# Reading mutations in a minibinder against a NifU-like protein

The target, a NifU-like protein: MDDNREKIIEHSENPRNRGSMADPDGIGEIGNASSDVHLRVFIRVEENTITDIMYEIRDCPTSLACASIMTELAIGKDLDEAVTIEGEDIANALGGLPEDKLHSPNRAARALQEAIIDHVYRRRGA

The starting binder, 64 residues long: SEEEKERERKIRGLERILEVLEKFMKEAEEEIKSGENSEEAKEEYEKYKKLYEKVAEKLKEVEQ

Modelled complex:
């Protein structure tokens, strides 16, 4: 059994895939440089599959852990599958979060989904 | 056929994108009704509606 406190601490202290990406194939963004919360998710896509994913974040430790585990859920996934990742999936992967803390995993899920939609929109080339 | 399988994958992918956009639009509508961040929520709603319409148009093209 994984203690949800233990997973949150582990991912916030050892965040996976934190950083930016040169020449990303899609970008999702929650907030902006002037807001208290800012999350940017960058994806690289090859053959409809997420082959690399990175994020920059300014938020609480819980949100950092959510972004970290979100990248583990998303990497290697087909876009059709990855776009269905929701905040609940992220929260469950951390061992559960109380309902008043669901803003953190929901933001991570939203940023990932926006990055995928950005990629789909760009691919259309219009 | 392999062409039909690829077409079906494209259709399923576009449908999933539409479902996500519908969720985003619904959430923005709820924020508008609550009065919290309603101007920001209105801008998000219009952005997602525009994307929804483009993706829906693409889905029609792939189906025919």
């Amino acid at each position: 059994m994984d203690d949800n406190r233990e997973k949150i601490i582990e991912h916030s202290e050892n965040p996976r895939n934190r950083g930016s990406m040169a020449d990303p194939d899609g970008i999702g963004e929650i907030g902006n440089a002037s807001s208290d919360v800012h999350l940017r998710v960058f994806i690289r896509v090859e053959e409809n599959t997420i082959t690399d994913i990175m994020y920059e974040i300014r938020d609480c430790p819980t949100s950092l852990a959510c972004a970290s585990i979100m990248t583990e859920l998303a990497i290697g996934k087909d876009l059709d599958e990855a776009v269905t990742i929701e905040g609940e999936d992220i929260a469950n992967a951390l061992g559960g979060l109380p309902e008043d803390k669901l803003h953190s995993p929901n933001r991570a899920a939203r940023a990932l989904q926006e990055a995928i939609i950005d990629h789909v929109y760009r691919r259309r080339g219009a | 056929s392999e062409e039909e399988k690829e077409r079906e994958r494209k259709i399923r992918g576009l449908e999933r994108i539409l479902e996500v956009l519908e969720k985003f639009m619904k959430e923005a509508e709820e924020e508008i009704k609550s009065g919290e961040n309603s101007e920001e929520a209105k801008e998000e709603y219009e952005k997602y509606k525009k994307l929804y319409e483009k993706v829906a148009e693409k889905l029609k093209e792939v189906e025919q």

The site is a mostly helical surface of the target, where hydrophobic V83, I117, V120 and Y121 lie among charged groups, including acidic D80, E86 and E114 and basic R110 and R124. Two binder helices face it. From the first, R16, V20, L21 and F24 rest against the target, while K23 and E27 form salt bridges with target E86 and R110, respectively. From the second, Y48 hydrogen-bonds to target R110 and E114, L51 and K54 meet target Y121, and K58 lies beside target R124.

All structures here are computed, and every verdict on binding is a prediction drawn from a modelled interface, not a measurement. Each mutant is compared with the parent sequence, meaning the best design so far.

## F24K

Q: What happens when lysine replaces phenylalanine 24 in the binder's first helix?

A: F24K is expected to reduce affinity sharply. In the parent sequence, the ring lies against target R110, Q113 and E114, whereas the mutant cannot be placed reliably on the target. Losing a broad packing surface while bringing a positive charge near target R110 is a plausible cause.

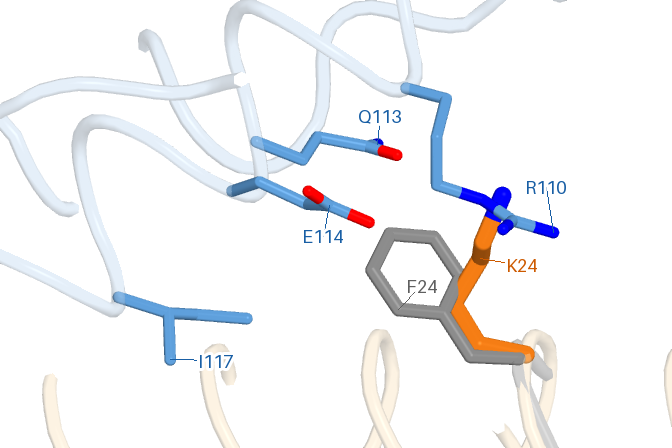
F24K laid onto the parent's pose, with the old side chain in gray, the new one in orange and target R110, Q113, E114 and I117 in blue. Throughout, dashed lines are the polar contacts of just the one model drawn; the text follows the consensus of the predictions, so the two can differ.

## F24S

Q: How does a small, polar serine fare at the same position?

A: F24S is a poorer predicted binder. Its placement is too uncertain to assign new contacts, but serine is probably too short to cover the surface that phenylalanine occupies across target R110, Q113 and E114.

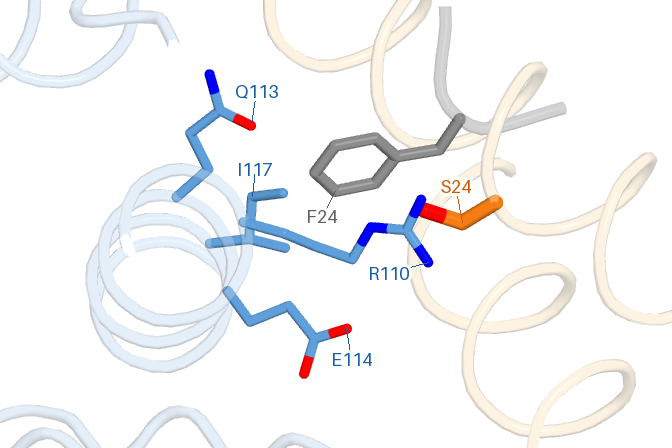
F24S beside target R110, Q113, E114 and I117.

## F24V

Q: What about valine, a branched hydrophobic residue, at binder position 24?

A: F24V is expected to hurt, and again no dependable binding arrangement emerges. Valine branches close to the backbone and lacks the ring's reach toward target R110 and E114, which suggests that being hydrophobic is not enough here.

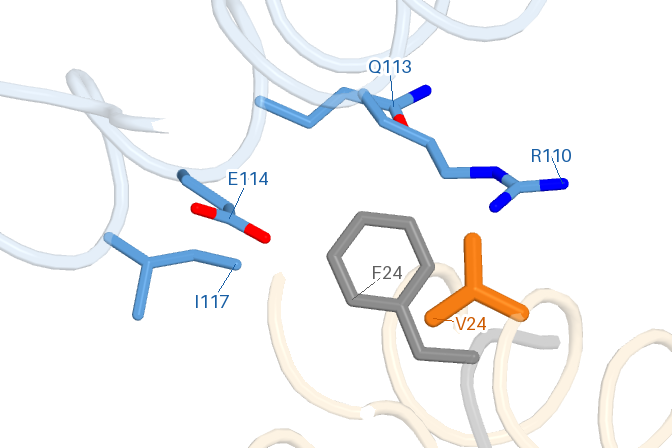
F24V with target R110, Q113, E114 and I117.

## K23P

Q: What follows from putting proline at position 23 of the binder's first helix?

A: K23P is predicted to weaken binding. The lysine makes a salt bridge with target E86 and a hydrogen bond to target Q113, and proline's side chain can supply neither. Proline also lacks the backbone NH that a helix uses for hydrogen bonding. Either loss could matter, and the mutant's uncertain placement leaves the question open.

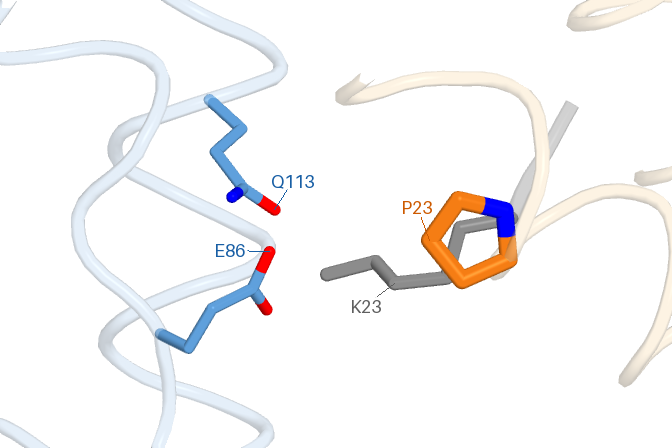
K23P overlaid on the parent's pose, near target E86 and Q113.

## R9M

Q: Earlier in the same helix, what does exchanging arginine 9 for methionine do?

A: R9M is expected to be a much weaker binder. The arginine only grazes target D80, yet the mutant has no well-defined position on the target. So slight a contact does not explain so large a change.

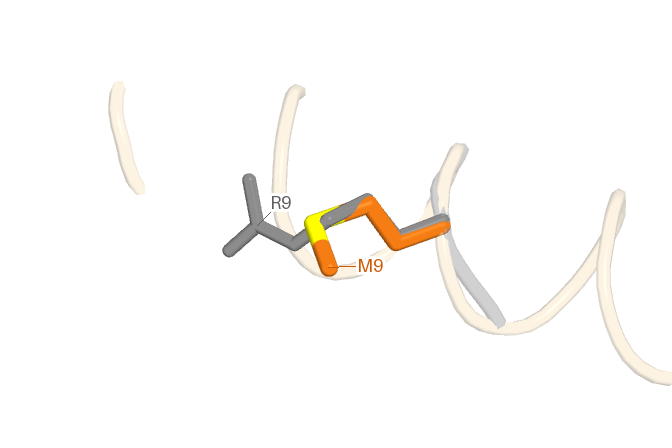
R9M laid onto the parent's pose, with no target residue close enough to be drawn.

## R9Q

Q: And if binder position 9 becomes glutamine?

A: R9Q leaves predicted affinity about the same. Glutamine brushes target D80 much as arginine does, so a positive charge appears unnecessary. The position may prefer a polar residue, which would fit both substitutions.

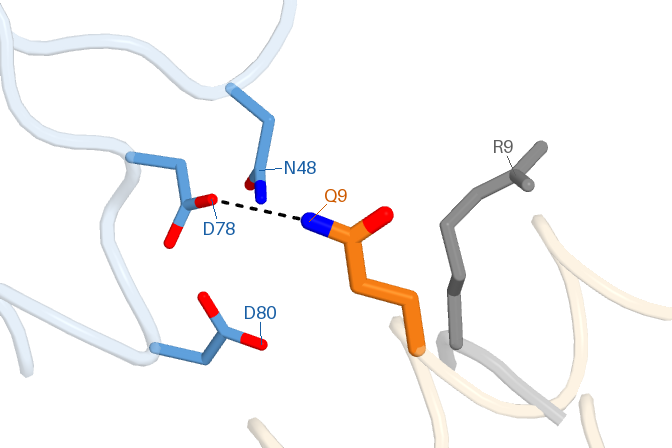
R9Q with target N48, D78 and D80.

## L14F

Q: How does the binder respond to phenylalanine in place of leucine 14, in its first helix?

A: L14F is expected to make little difference. Leucine has no consistent contact with the target, and the larger ring only just reaches target V120, apparently adding little useful packing.

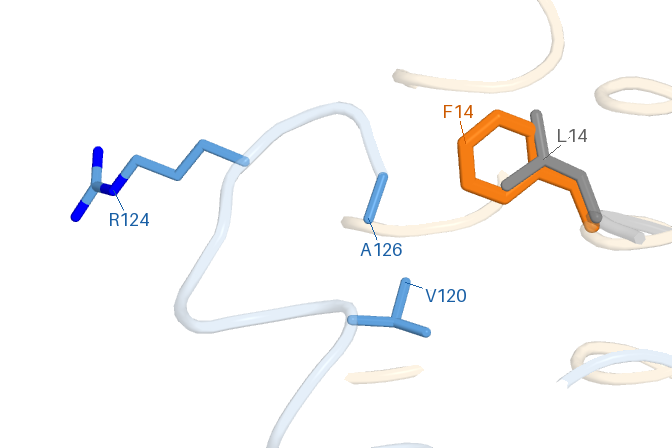
L14F with target V120, R124 and A126.

## F24Q

Q: Back at binder position 24, what does glutamine do?

A: F24Q is predicted to bind about as well as the parent sequence. The ring's packing gives way to a hydrogen bond with target Q113, and the binder shifts. Binder E31 gains a salt bridge with target R110, while binder K23 loses its hydrogen bond to target Q113. These exchanges seem to balance, so a fairly long, neutral side chain can stand in for the ring. The starting design remains the parent sequence.

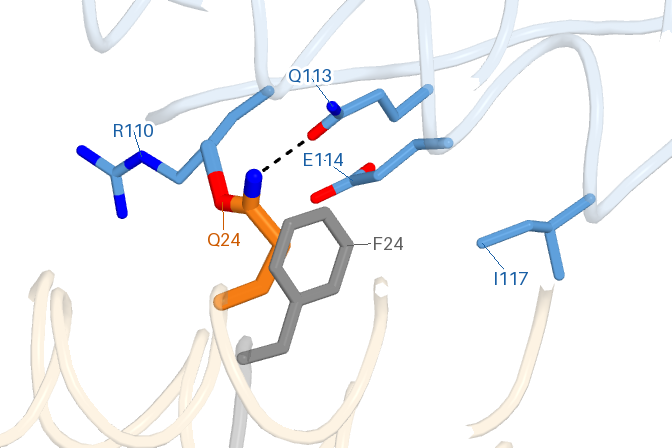
F24Q facing target R110, Q113, E114 and I117.

## F24W

Q: What is the effect of tryptophan at binder position 24?

A: F24W is expected to enhance affinity. The double ring keeps the contacts with target R110, Q113 and E114 and extends to hydrophobic I117. Elsewhere, binder R12 and R16 gain salt bridges with target D80, while hydrogen bonds from binder K23 to target Q113 and from binder Y48 to target E114 disappear.

Taken together, the substitutions here suggest that the position needs reach without positive charge, and that a broad aromatic face serves best. F24W joins the parent sequence.

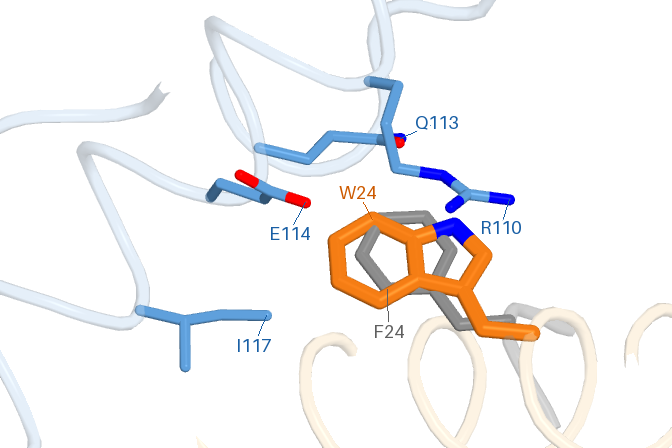
F24W against target R110, Q113, E114 and I117.

## L14M

Q: With W24 in place, what comes of changing binder leucine 14 to methionine?

A: L14M is expected to reduce affinity. Leucine now skims target V120, whereas methionine skims target Y121, and binder L51 loses its packing against that tyrosine. The flexible methionine may disturb how the second helix sits, making the cost an indirect one. Leucine stays.

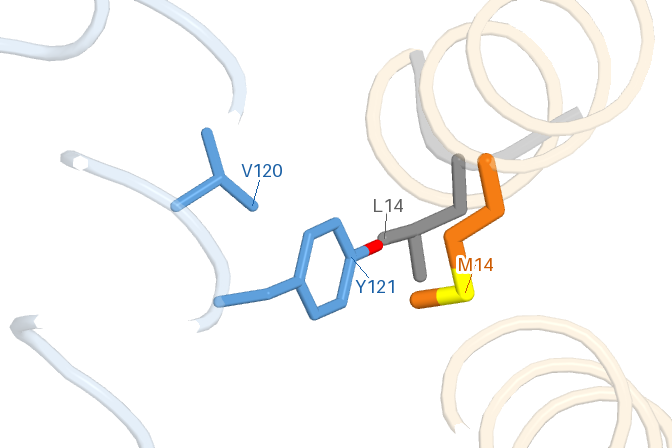
L14M near target V120 and Y121.

## K58M

Q: In the binder's second helix, what happens when lysine 58 becomes methionine?

A: K58M is a better predicted binder. In the parent sequence, lysine makes only glancing contact with target V120, R124 and G125, while methionine settles against V120 and R124. The mutation removes a positive charge near the target's arginine and offers a nonpolar chain of similar length, and both probably contribute. K58M is carried forward.

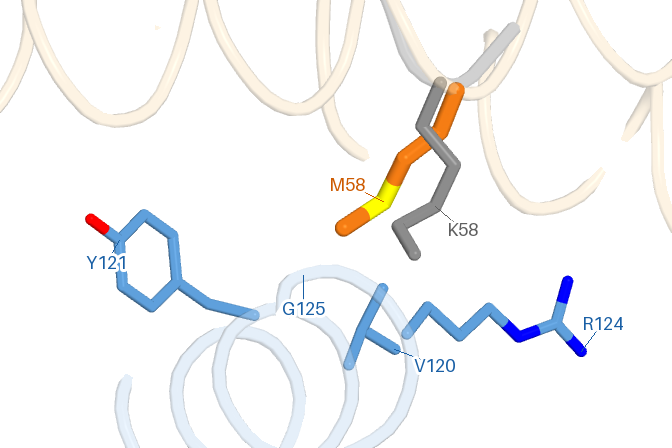
K58M with target V120, Y121, R124 and G125.

## K54T

Q: One helical turn away, how does threonine compare with binder lysine 54?

A: K54T is predicted to strengthen binding. Lysine rests on target Y121 in the parent sequence, and threonine keeps that contact while also meeting target R124. A compact, neutral residue may sit more comfortably beside the arginine, although this added contact does not persist in every later model. The parent sequence now carries F24W/K54T/K58M.

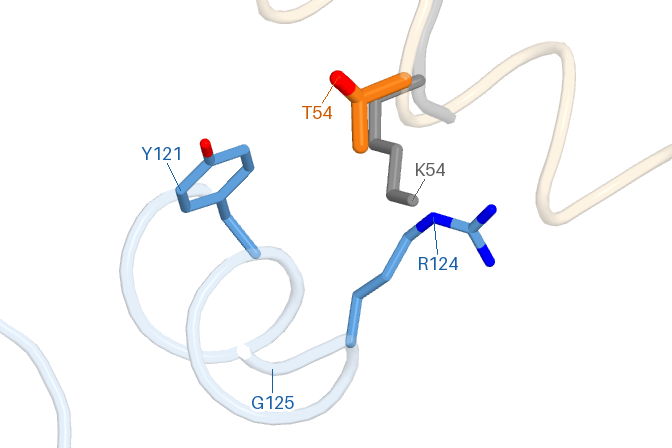
K54T beside target Y121, R124 and G125.

## V20L

Q: What does lengthening valine 20 to leucine do in the binder's first helix?

A: V20L is expected to hurt. Both residues lie against target Q113, but in the mutant, binder R12 and R16 lose their salt bridges with target D80, and R16 also loses its hydrogen bond to that residue's backbone. The extra bulk may nudge the helix away from the aspartate. Valine is retained.

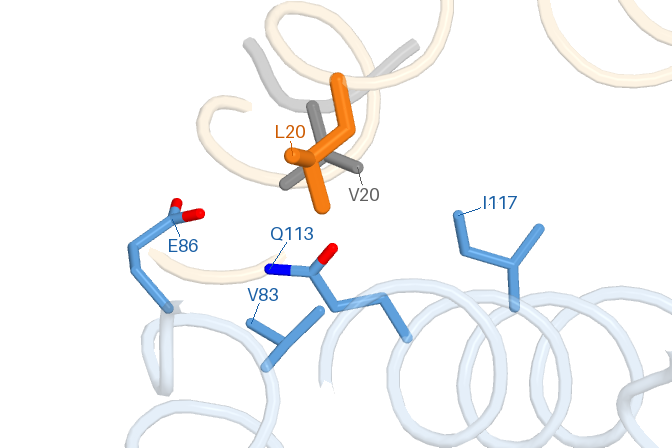
V20L among target V83, E86, Q113 and I117.

## G13L

Q: What if glycine 13, also in the binder's first helix, becomes leucine?

A: G13L is expected to be a stronger binder. Glycine has no side chain and scarcely meets target D80. Leucine nestles against target L79, D80, V83 and V120, apparently filling a largely hydrophobic space. It also favors a helical backbone more than glycine does, which may add to the benefit. G13L enters the parent sequence.

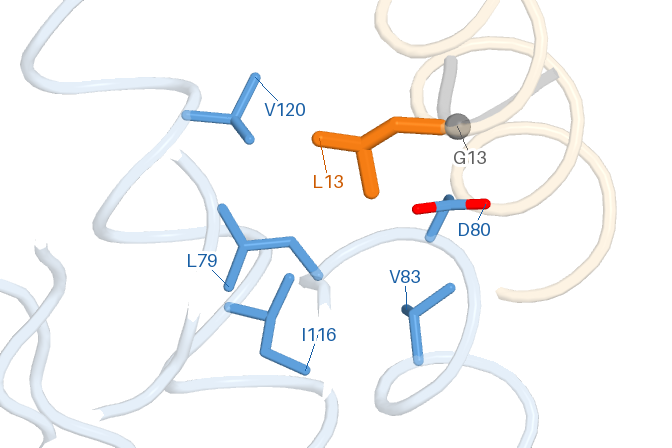
G13L with target L79, D80, V83, I116 and V120.

## L51Y

Q: How does tyrosine fare in place of leucine 51 on the binder's second helix?

A: Predicted binding is essentially unchanged by L51Y. Tyrosine preserves leucine's contact with target Y121 and adds target I117. Binder K47 also gains a salt bridge with target E114, and binder T54 gains packing against target R124. The contacts alone do not explain why these additions bring no advantage, and the parent sequence keeps leucine.

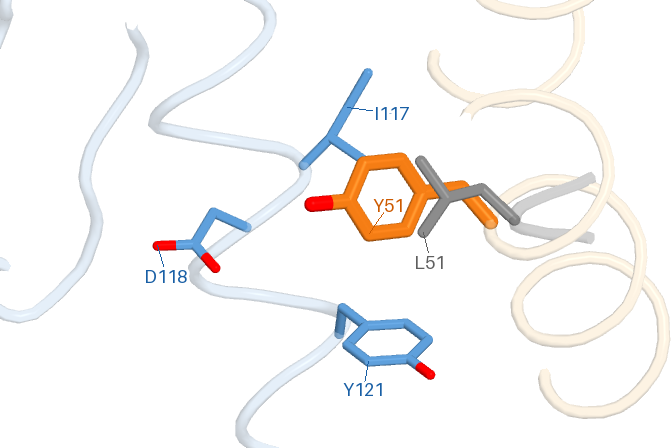
L51Y near target I117, D118 and Y121.

## R16Y

Q: What results from swapping arginine 16 for tyrosine in the binder's first helix?

A: R16Y is expected neither to help nor to hurt appreciably. Arginine holds target D80 through a salt bridge and a hydrogen bond to its backbone, whereas tyrosine hydrogen-bonds to target E86. Both lie across target V83 and T84. In the mutant, binder R9 also settles against target D80, and binder L51 against target I117. The new contacts seem to offset the lost ones, and arginine stays.

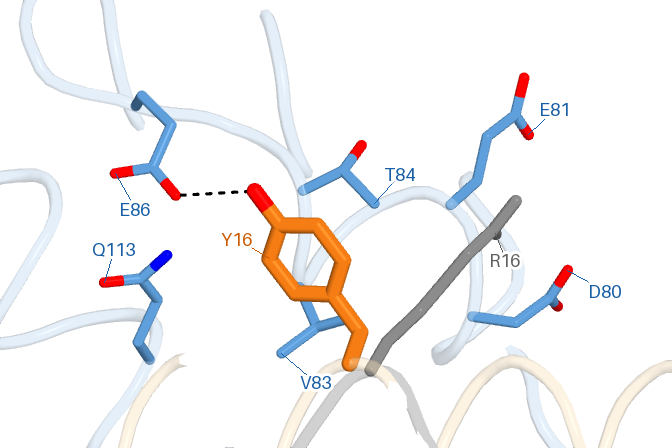
R16Y with target D80, E81, V83, T84, E86 and Q113.

## K50E

Q: What does reversing the charge at position 50 of the binder's second helix do?

A: K50E is a comparable predicted binder and is not adopted. Lysine has no lasting contact with the target, and glutamate only brushes target Y121. The position is probably too peripheral for its charge to matter much.

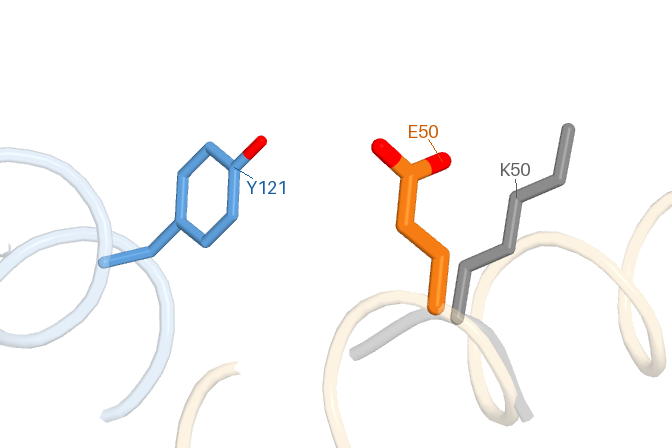
K50E near target Y121.

## G13L/F24W/K54T/K58M

The best design overall has this sequence: SEEEKERERKIRLLERILEVLEKWMKEAEEEIKSGENSEEAKEEYEKYKKLYETVAEMLKEVEQ

With G13L/F24W/K54T/K58M, it is a far better predicted binder than the starting design, and its interface is modelled with confidence.

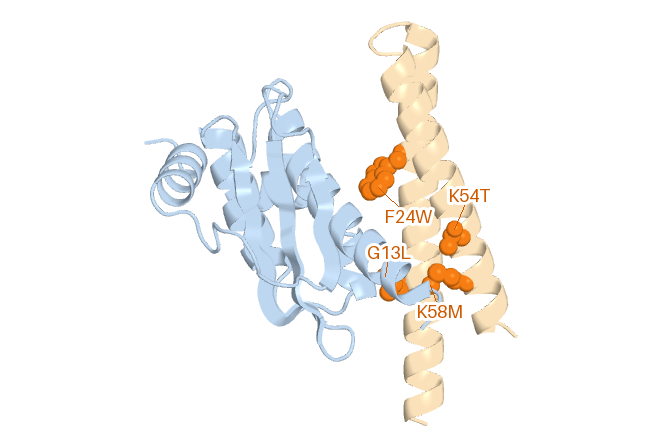
The whole final complex, with the target in pale blue, the binder in pale orange and the side chains of G13L/F24W/K54T/K58M as orange spheres.

## What this target wants from a binder

The predictions favor a first helix that covers the target's hydrophobic surface with well-fitted side chains. Leucine at binder position 13 reaches target L79, V83 and V120, binder I17 and L21 cover target I117, and tryptophan at position 24 spans target R110, Q113, E114 and I117. Complementary charges surround this packing: binder R12 and R16 pair with target D80, binder K23 with target E86, and binder E27 with target R110. Tyrosine is an acceptable alternative at position 16.

On the second helix, the models favor neutral residues near target V120, Y121 and R124, with threonine at binder position 54 and methionine at 58. Leucine or tyrosine at 51 supplies packing against target Y121, and binder Y48 hydrogen-bonds to target R110.

The binder changes predicted to weaken binding, and so best avoided, are lysine or a short side chain at 24, proline at 23, leucine in place of valine at 20, and methionine at 9 or 14. Extra contacts do not always improve the prediction, so each mutation is best judged by what happens across the whole interface.